Target, a tail assembly chaperone from an unclassified Queuovirinae phage (possibly one domain of it): MKLADLFTRQTANETRNMPLELPDGSVSTEFHLEVLSTESDAFRRAETKAKRRAVEAAAIKDEDASADFQAEVEIEMLAAMVVGWNLDEEFTLEGVKELLRESNGNKERLSRFTATRSHWFEVKQKSSSTGSKQK

Starting design, a 76-residue minibinder: SIERLAREAIERIRATDDPEEMAEIAMEALRALERFPESLRRQRRESFVRVLRAGFRKAGENADRFSELILERLDQ

A model of the two together, with the target as the first chain:
Amino acid sequence: MKLADLFTRQTANETRNMPLELPDGSVSTEFHLEVLSTESDAFRRAETKAKRRAVEAAAIKDEDASADFQAEVEIEMLAAMVVGWNLDEEFTLEGVKELLRESNGNKERLSRFTATRSHWFEVKQKSSSTGSKQK
Amino acid sequence: SIERLAREAIERIRATDDPEEMAEIAMEALRALERFPESLRRQRRESFVRVLRAGFRKAGENADRFSELILERLDQ
């Protein structure tokens, strides 16, 4: 094992395609977001900003308003990892934020997908199920 | 667990009148929370906010000083 075999930074800054969830809960085979890992430089910067925004949230006396502020901070942090999409609309950061506000399924998928190291660092081939016979 | 960590930090914050000590307790809690997996980042952030709220409530008139101390330490 060479020292460089342990490096993860460059790979973490590569994009991966996250398939979008459709309104019926199924996963699109056609449409995706282009996303970065939570180990990316973009996410590290967003996380630092989110920590500072946590101070703002904690200063809000009204707990419902504080929770609303915290929800927006989460959306901002997640959106920082999205660098493109293949939708039939022009890619914009505000469009990403709107998607995350209006589609909880895709918000939760983005959160899980970007934190899942095997999307960037480990490639596993799924075993084939062709050995099953229907009679 | 994240909940126990936050509860213990809040108890320690409530036990002091010194905003510098409150800020140190909150930053210690943040460092401990950051050891949890990235899949729990929402819970980590929510718990950090709860610890900070306890600091703001305890600091009272010293709230601006408490906030300043936290922001300084976050800039490292």
């Amino acid at each position: 094992m060479k020292l460089a075999d342990l490096f993860t930074r460059q790979t973490a800054n590569e994009t991966r395609n996250m398939p979008l969830e459709l309104p019926d809960g199924s996963v699109s085979t056609e449409f995706h977001l282009e996303v970065l890992s939570t180990e990316s430089d973009a996410f590290r910067r967003a996380e630092t900003k989110a920590k500072r925004r946590a101070v703002e949230a904690a200063a809000i006396k009204d707990e419902d308003a504080s929770a609303d502020f915290q929800a927006e901070v989460e959306i901002e942090m997640l959106a920082a990892m999205v660098v493109g999409w293949n939708l039939d609309e022009e890619f914009t950061l505000e469009g990403v934020k709107e998607l995350l506000r209006e589609s909880n399924g895709n918000k939760e998928r983005l959160s899980r997908f970007t934190a899942t190291r095997s999307h960037w660092f480990e490639v596993k081939q799924k075993s084939s199920s062709t050995g099953s016979k229907q009679k | 667990s994240i909940e126990r960590l936050a509860r213990e930090a809040i108890e320690r914050i409530r036990a002091t009148d010194d905003p510098e000590e409150m800020a140190e307790i909150a930053m210690e809690a943040l460092r401990a929370l950051e050891r949890f997996p990235e899949s729990l980042r929402r819970q980590r952030r929510e718990s950090f906010v709860r610890v900070l709220r306890a600091g703001f409530r305890k600091a009272g008139e010293n709230a601006d000083r408490f906030s300043e101390l936290i922001l300084e330490r976050l800039d490292q």

The site was mostly helical. Target A54, V55, A58 and A59 formed a nonpolar patch, accompanied by basic K51 and R52 and acidic E47, E63 and E74, with F43, M77 and S111 elsewhere on the surface. The binder met it mainly through helices 3 and 4. All structures and binding outcomes here were predicted by computer, not measured.

## Design 1: R53Y, R57Y, L71F

This set was predicted to be strongly deleterious. In helix 3, binder R53 had hydrogen-bonded to target S66 and the backbone of I60 and K61, while binder R57 had paired with target E63. The tyrosines kept none of these polar links. In helix 4, F71 covered target R52 and V55 as leucine had, so the damage probably arose in helix 3.

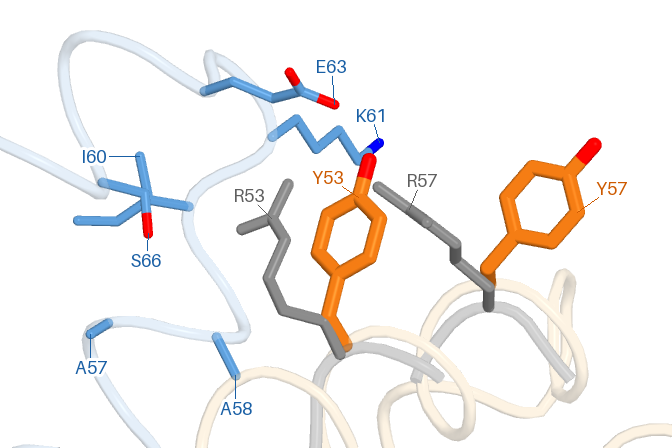
R53Y and R57Y near target A58, I60, K61, E63 and S66, with old side chains gray, new ones orange and target residues blue. In every panel, a dashed line is a polar contact in that particular model; the description keeps to bonds found in a majority of the models.

## Design 2: L52Y, R53Q, L74W

The predicted effect was strongly negative. No reliable bound arrangement emerged, so the new contacts could not be read. Binder L52 had rested on target A54, V55 and A58, and binder L74 on target K51 and R52. Larger rings may have crowded those surfaces, while glutamine removed the charge and reach of binder R53.

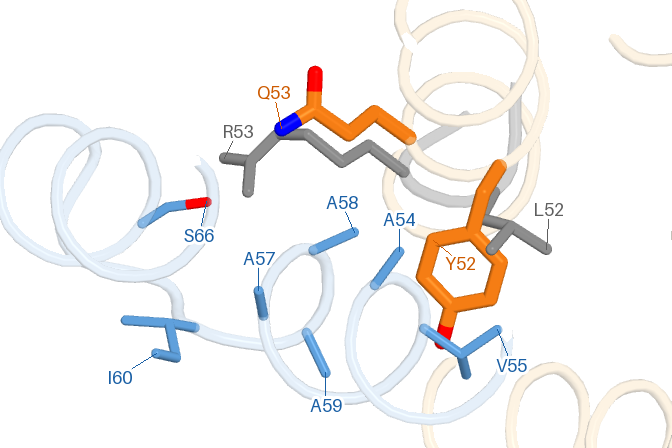
R53Q and L52Y with target A54, V55, A58, I60 and S66.

## Design 3: R53Y

Alone, R53Y was predicted to be deleterious. The tyrosine only grazed target A58 and I60 and lost the arginine's hydrogen bonds, suggesting that a flexible, basic side chain suited this spot better. The loss was smaller than in design 1, so the other substitutions there apparently added to it.

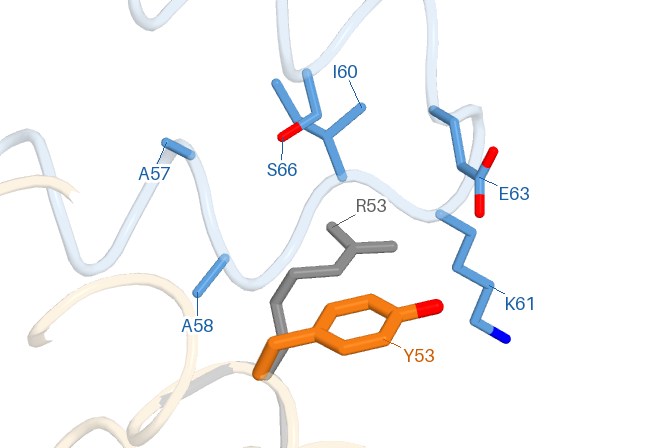
R53Y beside target A58, I60, K61 and S66.

## Design 4: E46L, L52F, R57Q

These substitutions had a large negative predicted effect. Binder F52 reached target V55 but lost leucine's contacts with A54 and A58, and binder Q57 gave up the salt bridge to target E63. Either loss could have mattered. Binder position 46 stayed at the fringe, near target Q70.

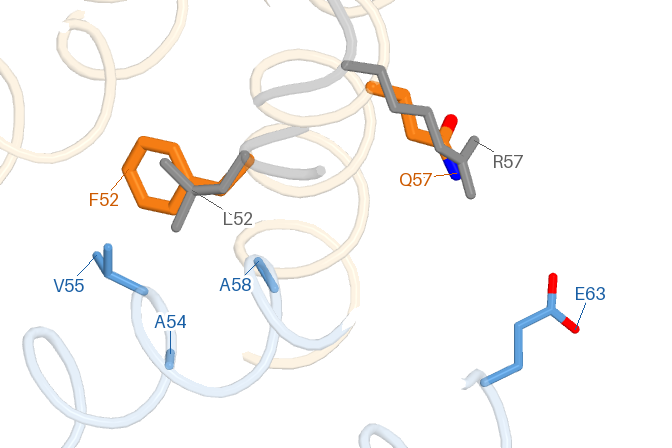
L52F and R57Q with target A54, V55, A58 and E63.

## Design 5: R44Q, E46A, L74H

The combination was predicted to be highly deleterious. Binder Q44 lost the salt bridge to target E47, and A46 remained peripheral. Binder H74 kept target K51 but not R52, and binder L52 slipped off target A54. Polar histidine may have been a poor partner for the hydrocarbon stems of those basic residues, though it was not tried alone.

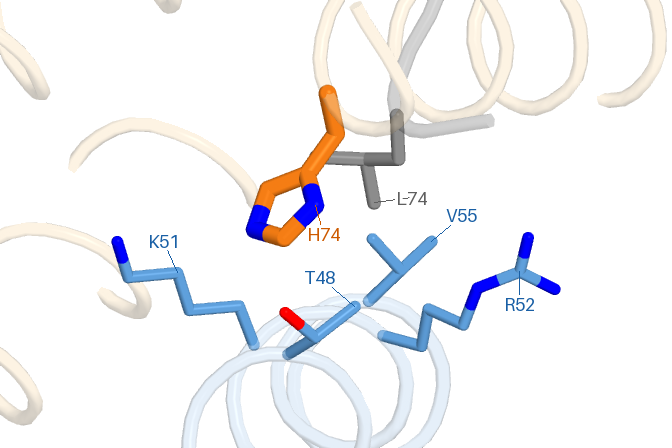
L74H near target K51, R52 and V55.

## Design 6: E34L, L52K, L74F

For this trio the predicted effect was sharply negative, and the binder found no dependable placement. Judging from the earlier structure, L34 removed helix 2's salt bridge to target K51, binder K52 brought a charge to the nonpolar patch, and binder F74 added bulk beside target K51 and R52.

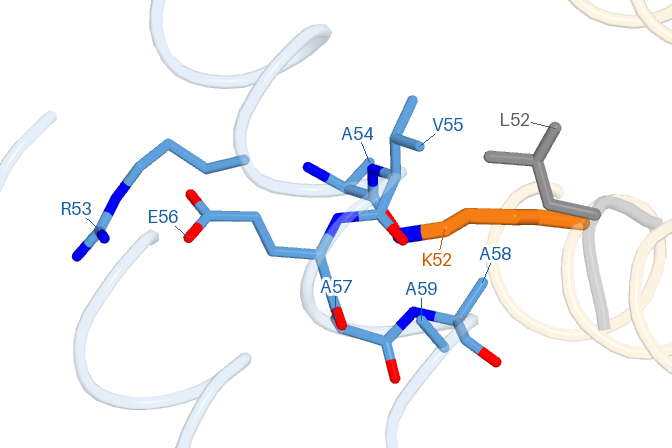
L52K, laid onto the earlier design's pose, with target A54, V55 and A58.

## Design 7: E34D, R53K, I70M

Together these were predicted to be beneficial. Binder D34 preserved the salt bridge to target K51. Binder K53 kept target A58 and S66 and traded the backbone hydrogen bonds for a salt bridge with E63. In helix 4, M70 settled against target V55, which isoleucine had only brushed, and binder L30 gained contact with target K51. No single substitution could be credited, and all three were carried into the current lead.

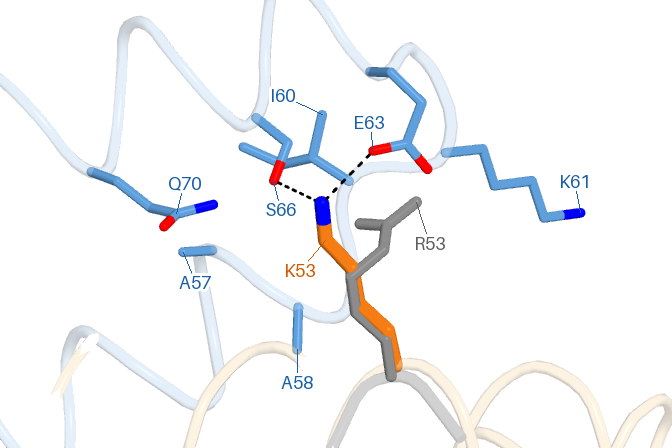
R53K among target A58, E63 and S66.

## Design 8: E38A, R45F, E46Q

The predicted effect was neutral. In helix 3, F45 exchanged arginine's salt bridge with target E74 for broad contact with A50, A54, Q70, V73 and M77. Binder A38 removed a loop charge close to the likewise acidic target E47, and binder Q46 stayed marginal. Gains and losses may have cancelled, and the current lead was unchanged.

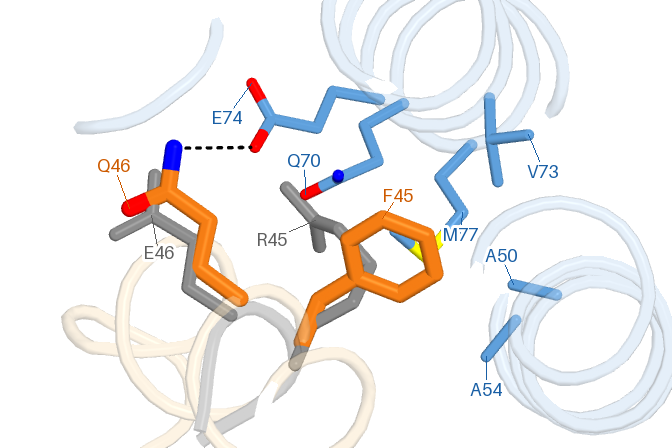
R45F and E46Q with target A50, A54, Q70, V73, E74 and M77.

## Design 9: D75Y

D75Y was predicted to be neutral. The helix 4 aspartate had formed a salt bridge with target R52, and tyrosine lay against that arginine instead. Either kind of contact seemed to serve, and D75 stayed.

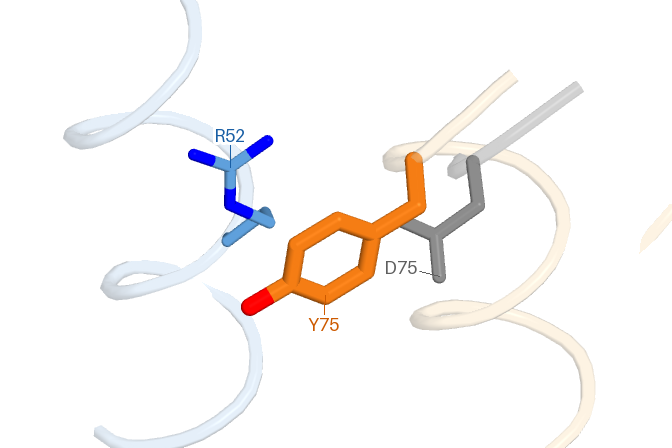
D75Y next to target R52.

## Design 10: L71H

Histidine at binder position 71 made essentially no predicted difference. It touched target R52 and V55 just as leucine had, which suggested that this helix 4 position could tolerate some polarity. It was not adopted.

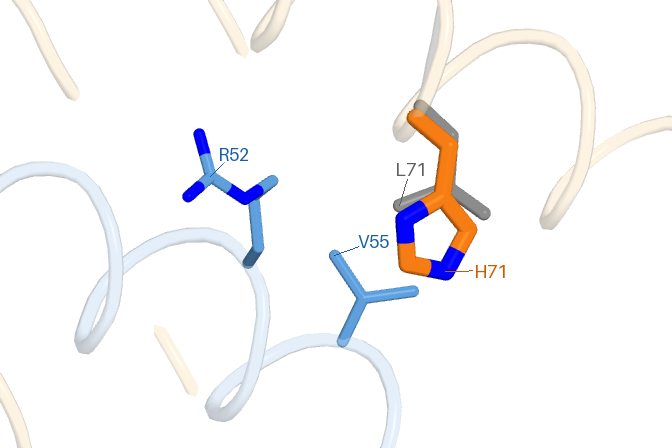
L71H with target R52 and V55.

## Design 11: R45Y

R45Y had a positive predicted effect. Binder R45 had lain along target E74 and M77, forming a salt bridge with the glutamate. Tyrosine instead covered target A50, A54 and V73 and hydrogen-bonded to the backbone of both alanines. Phenylalanine had covered similar ground in design 8, so the hydroxyl may have made the difference, although that design carried other substitutions. Y45 joined the current lead.

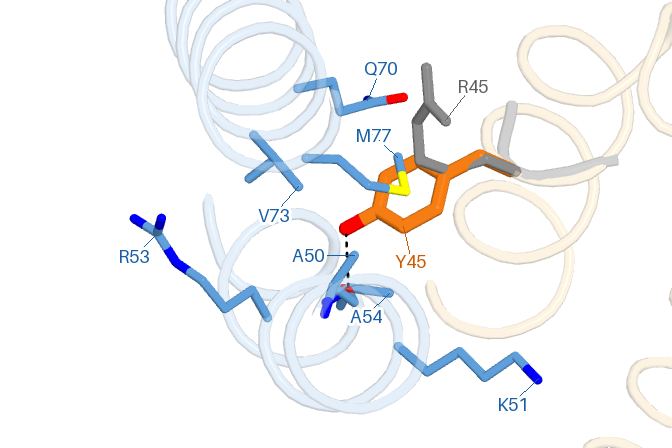
R45Y amid target A50, A54, V73 and M77.

## Design 12: L71H

Repeated with Y45 present, L71H was again predicted to be neutral. This time histidine kept target V55 but lost R52, a contact apparently dispensable at this binder position. Leucine was retained.

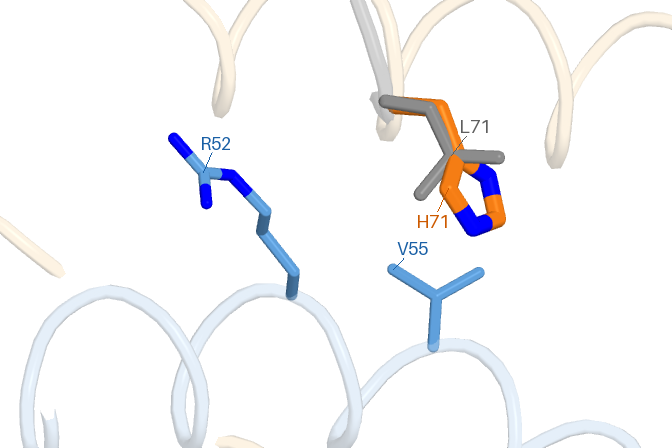
L71H beside target R52 and V55.

## Design 13: R41P

The predicted effect of R41P was neutral. At the start of helix 3, arginine had touched target F43 and M77 and hydrogen-bonded to S111. Proline lost the last two but kept F43 and reached T38. A helix's first turn generally accommodates proline, which may explain the tolerance. The current lead stood.

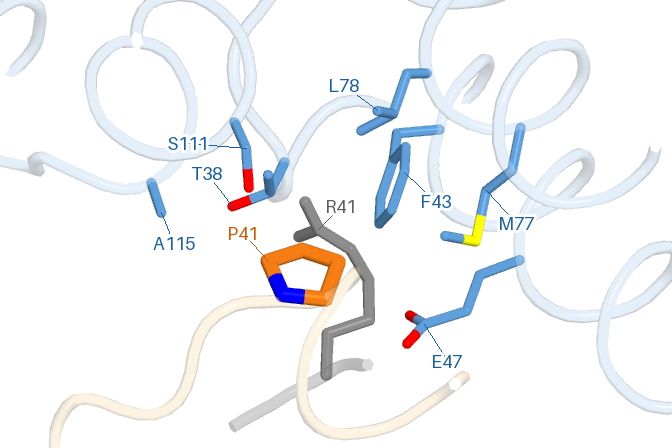
R41P with target T38, F43, M77 and S111.

## Design 14: L40T

L40T was predicted to be neutral. Neither residue at this binder loop position made lasting contact with the target. The salt bridge from binder R44 to target E47 disappeared without evident cost, and the substitution was not taken up.

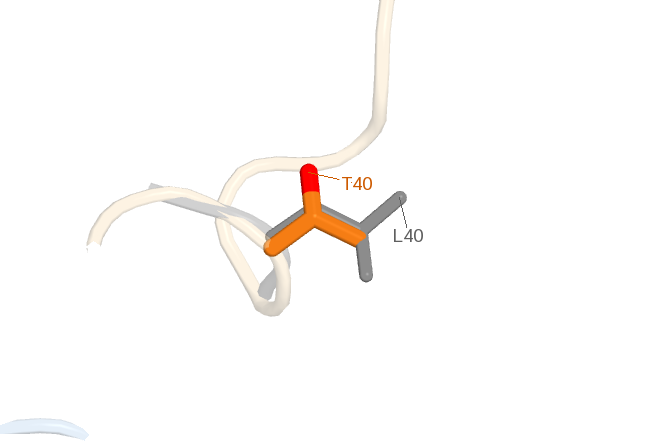
L40T, with no target residue close enough to be drawn.

## Design 15: E46S

Serine at binder position 46 left predicted binding about the same. Like glutamate, it only skimmed target Q70, so there was probably little to gain or lose. E46 remained.

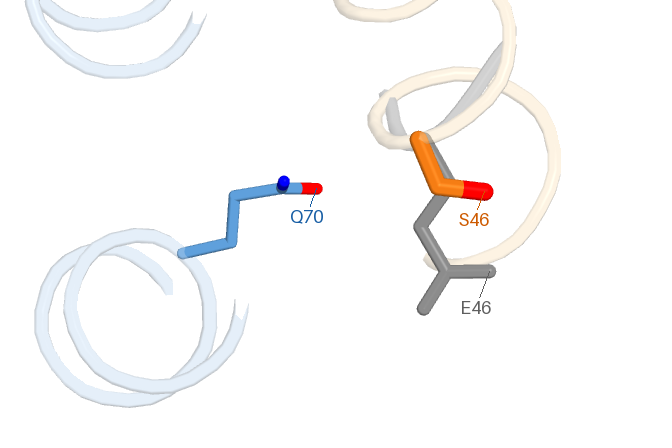
E46S near target Q70.

## Design 16: E46Q, K53Y, S67V

This group was predicted to be strongly deleterious. Binder Y53 kept target A58 and S66 but lost the salt bridge to E63, and binder F48 came away from target A54. Binder Q46 made no lasting contact, while V67 in helix 4 gained target V55. Given design 3, the tyrosine was the likeliest cause.

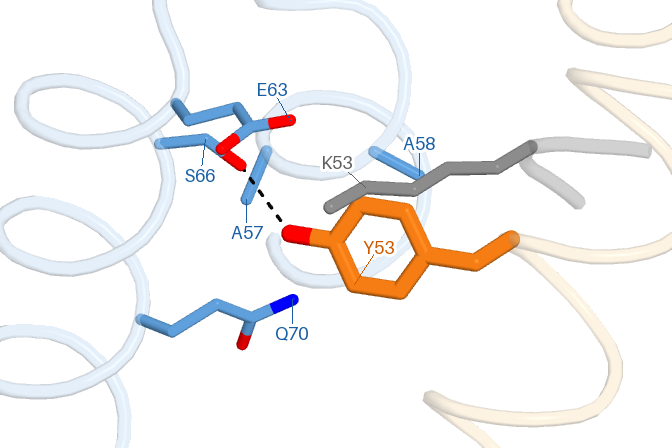
K53Y with target A58, E63 and S66.

## Design 17: R42K, L52V, L71F

The predicted effect here was negative. Binder R42, early in helix 3, had formed salt bridges with target E74 and E108, whereas lysine hardly reached E74. The shorter binder V52 kept target V55 and A58 but lost A54. Binder F71 preserved leucine's contacts, making the other two the more plausible causes.

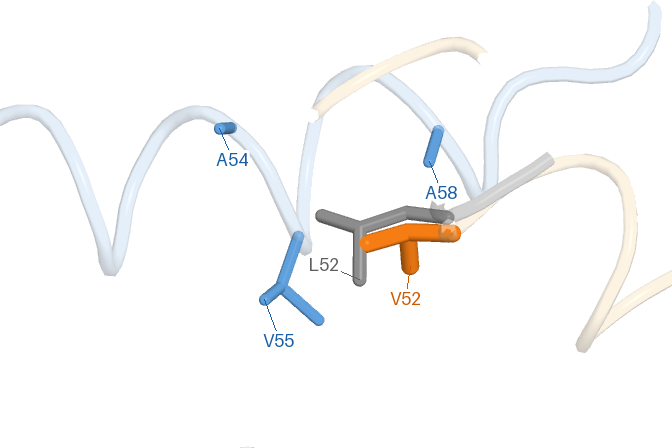
L52V against target A54, V55 and A58.

## Design 18: L40T, R41P, S67R

These three were predicted to be beneficial and entered the current lead. Binder T40, replacing an unengaged leucine, hydrogen-bonded to target S111 and touched R112 and A115. Binder P41 nestled among target T38, F43, L78 and S111, and binder R42 gained target L78 and K107. Binder R67 formed a salt bridge with target E56, where serine had merely brushed V55.

L40T and R41P had each been neutral alone. The gain could have come from their cooperation in reseating the loop, from S67R, or from both.

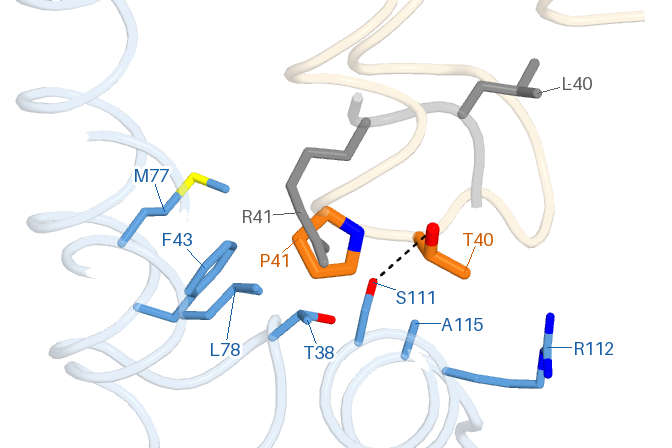
R41P and L40T with target T38, F43, L78, S111, R112 and A115.

## Design 19: R44N

R44N had a neutral predicted effect. Asparagine lost the salt bridge to target E47 and made no replacement contact. As in design 14, that ion pair seemed to contribute little. The current lead kept R44.

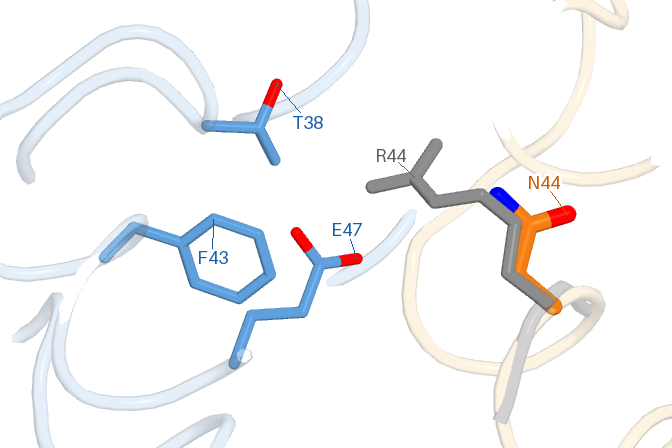
R44N near target T38, F43 and E47.

## The final design and the target's preferences

Design 18 was the best overall, carrying E34D, L40T, R41P, R45Y, R53K, S67R and I70M. Its predicted binding was far better than the starting design's, and its interface was modelled with confidence.

Final sequence: SIERLAREAIERIRATDDPEEMAEIAMEALRALDRFPESTPRQRYESFVRVLKAGFRKAGENADRFRELMLERLDQ

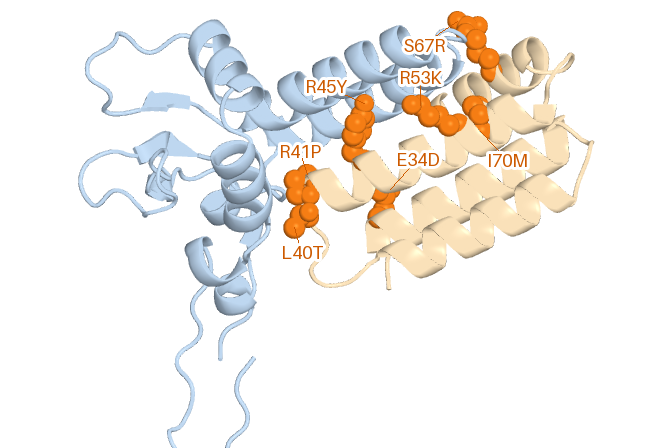
The final complex, with the target pale blue, the binder pale orange and side chains that differ from the start as orange spheres.

The predictions favored hydrophobic cover for target A54, V55, A58 and A59, supplied by binder F48, L52, F56 and M70, with binder L74 against target K51 and R52. Every design replacing L52 or L74 fared worse, although each also contained other substitutions. Tyrosine at binder position 45, finally lying against target Q70, V73, E74 and M77 with a backbone hydrogen bond, was the only substitution predicted to help on its own.

Around this core, the predictions favored complementary charges: binder D34 for target K51, and binder R42, R57 and R67 for target E74/E108, E63 and E56, respectively. Binder position 53 did best with a long basic side chain, though K53's salt bridge was absent from the final model. Compact T40 and P41 suited the surface around target F43 and S111 when introduced together with R67. Binder positions 44, 46, 71 and 75 tolerated the single substitutions tried.

The predictions argued most directly against tyrosine at binder position 53 and, more tentatively, against changing the size or polarity of L52 and L74 or giving up R42 and R57.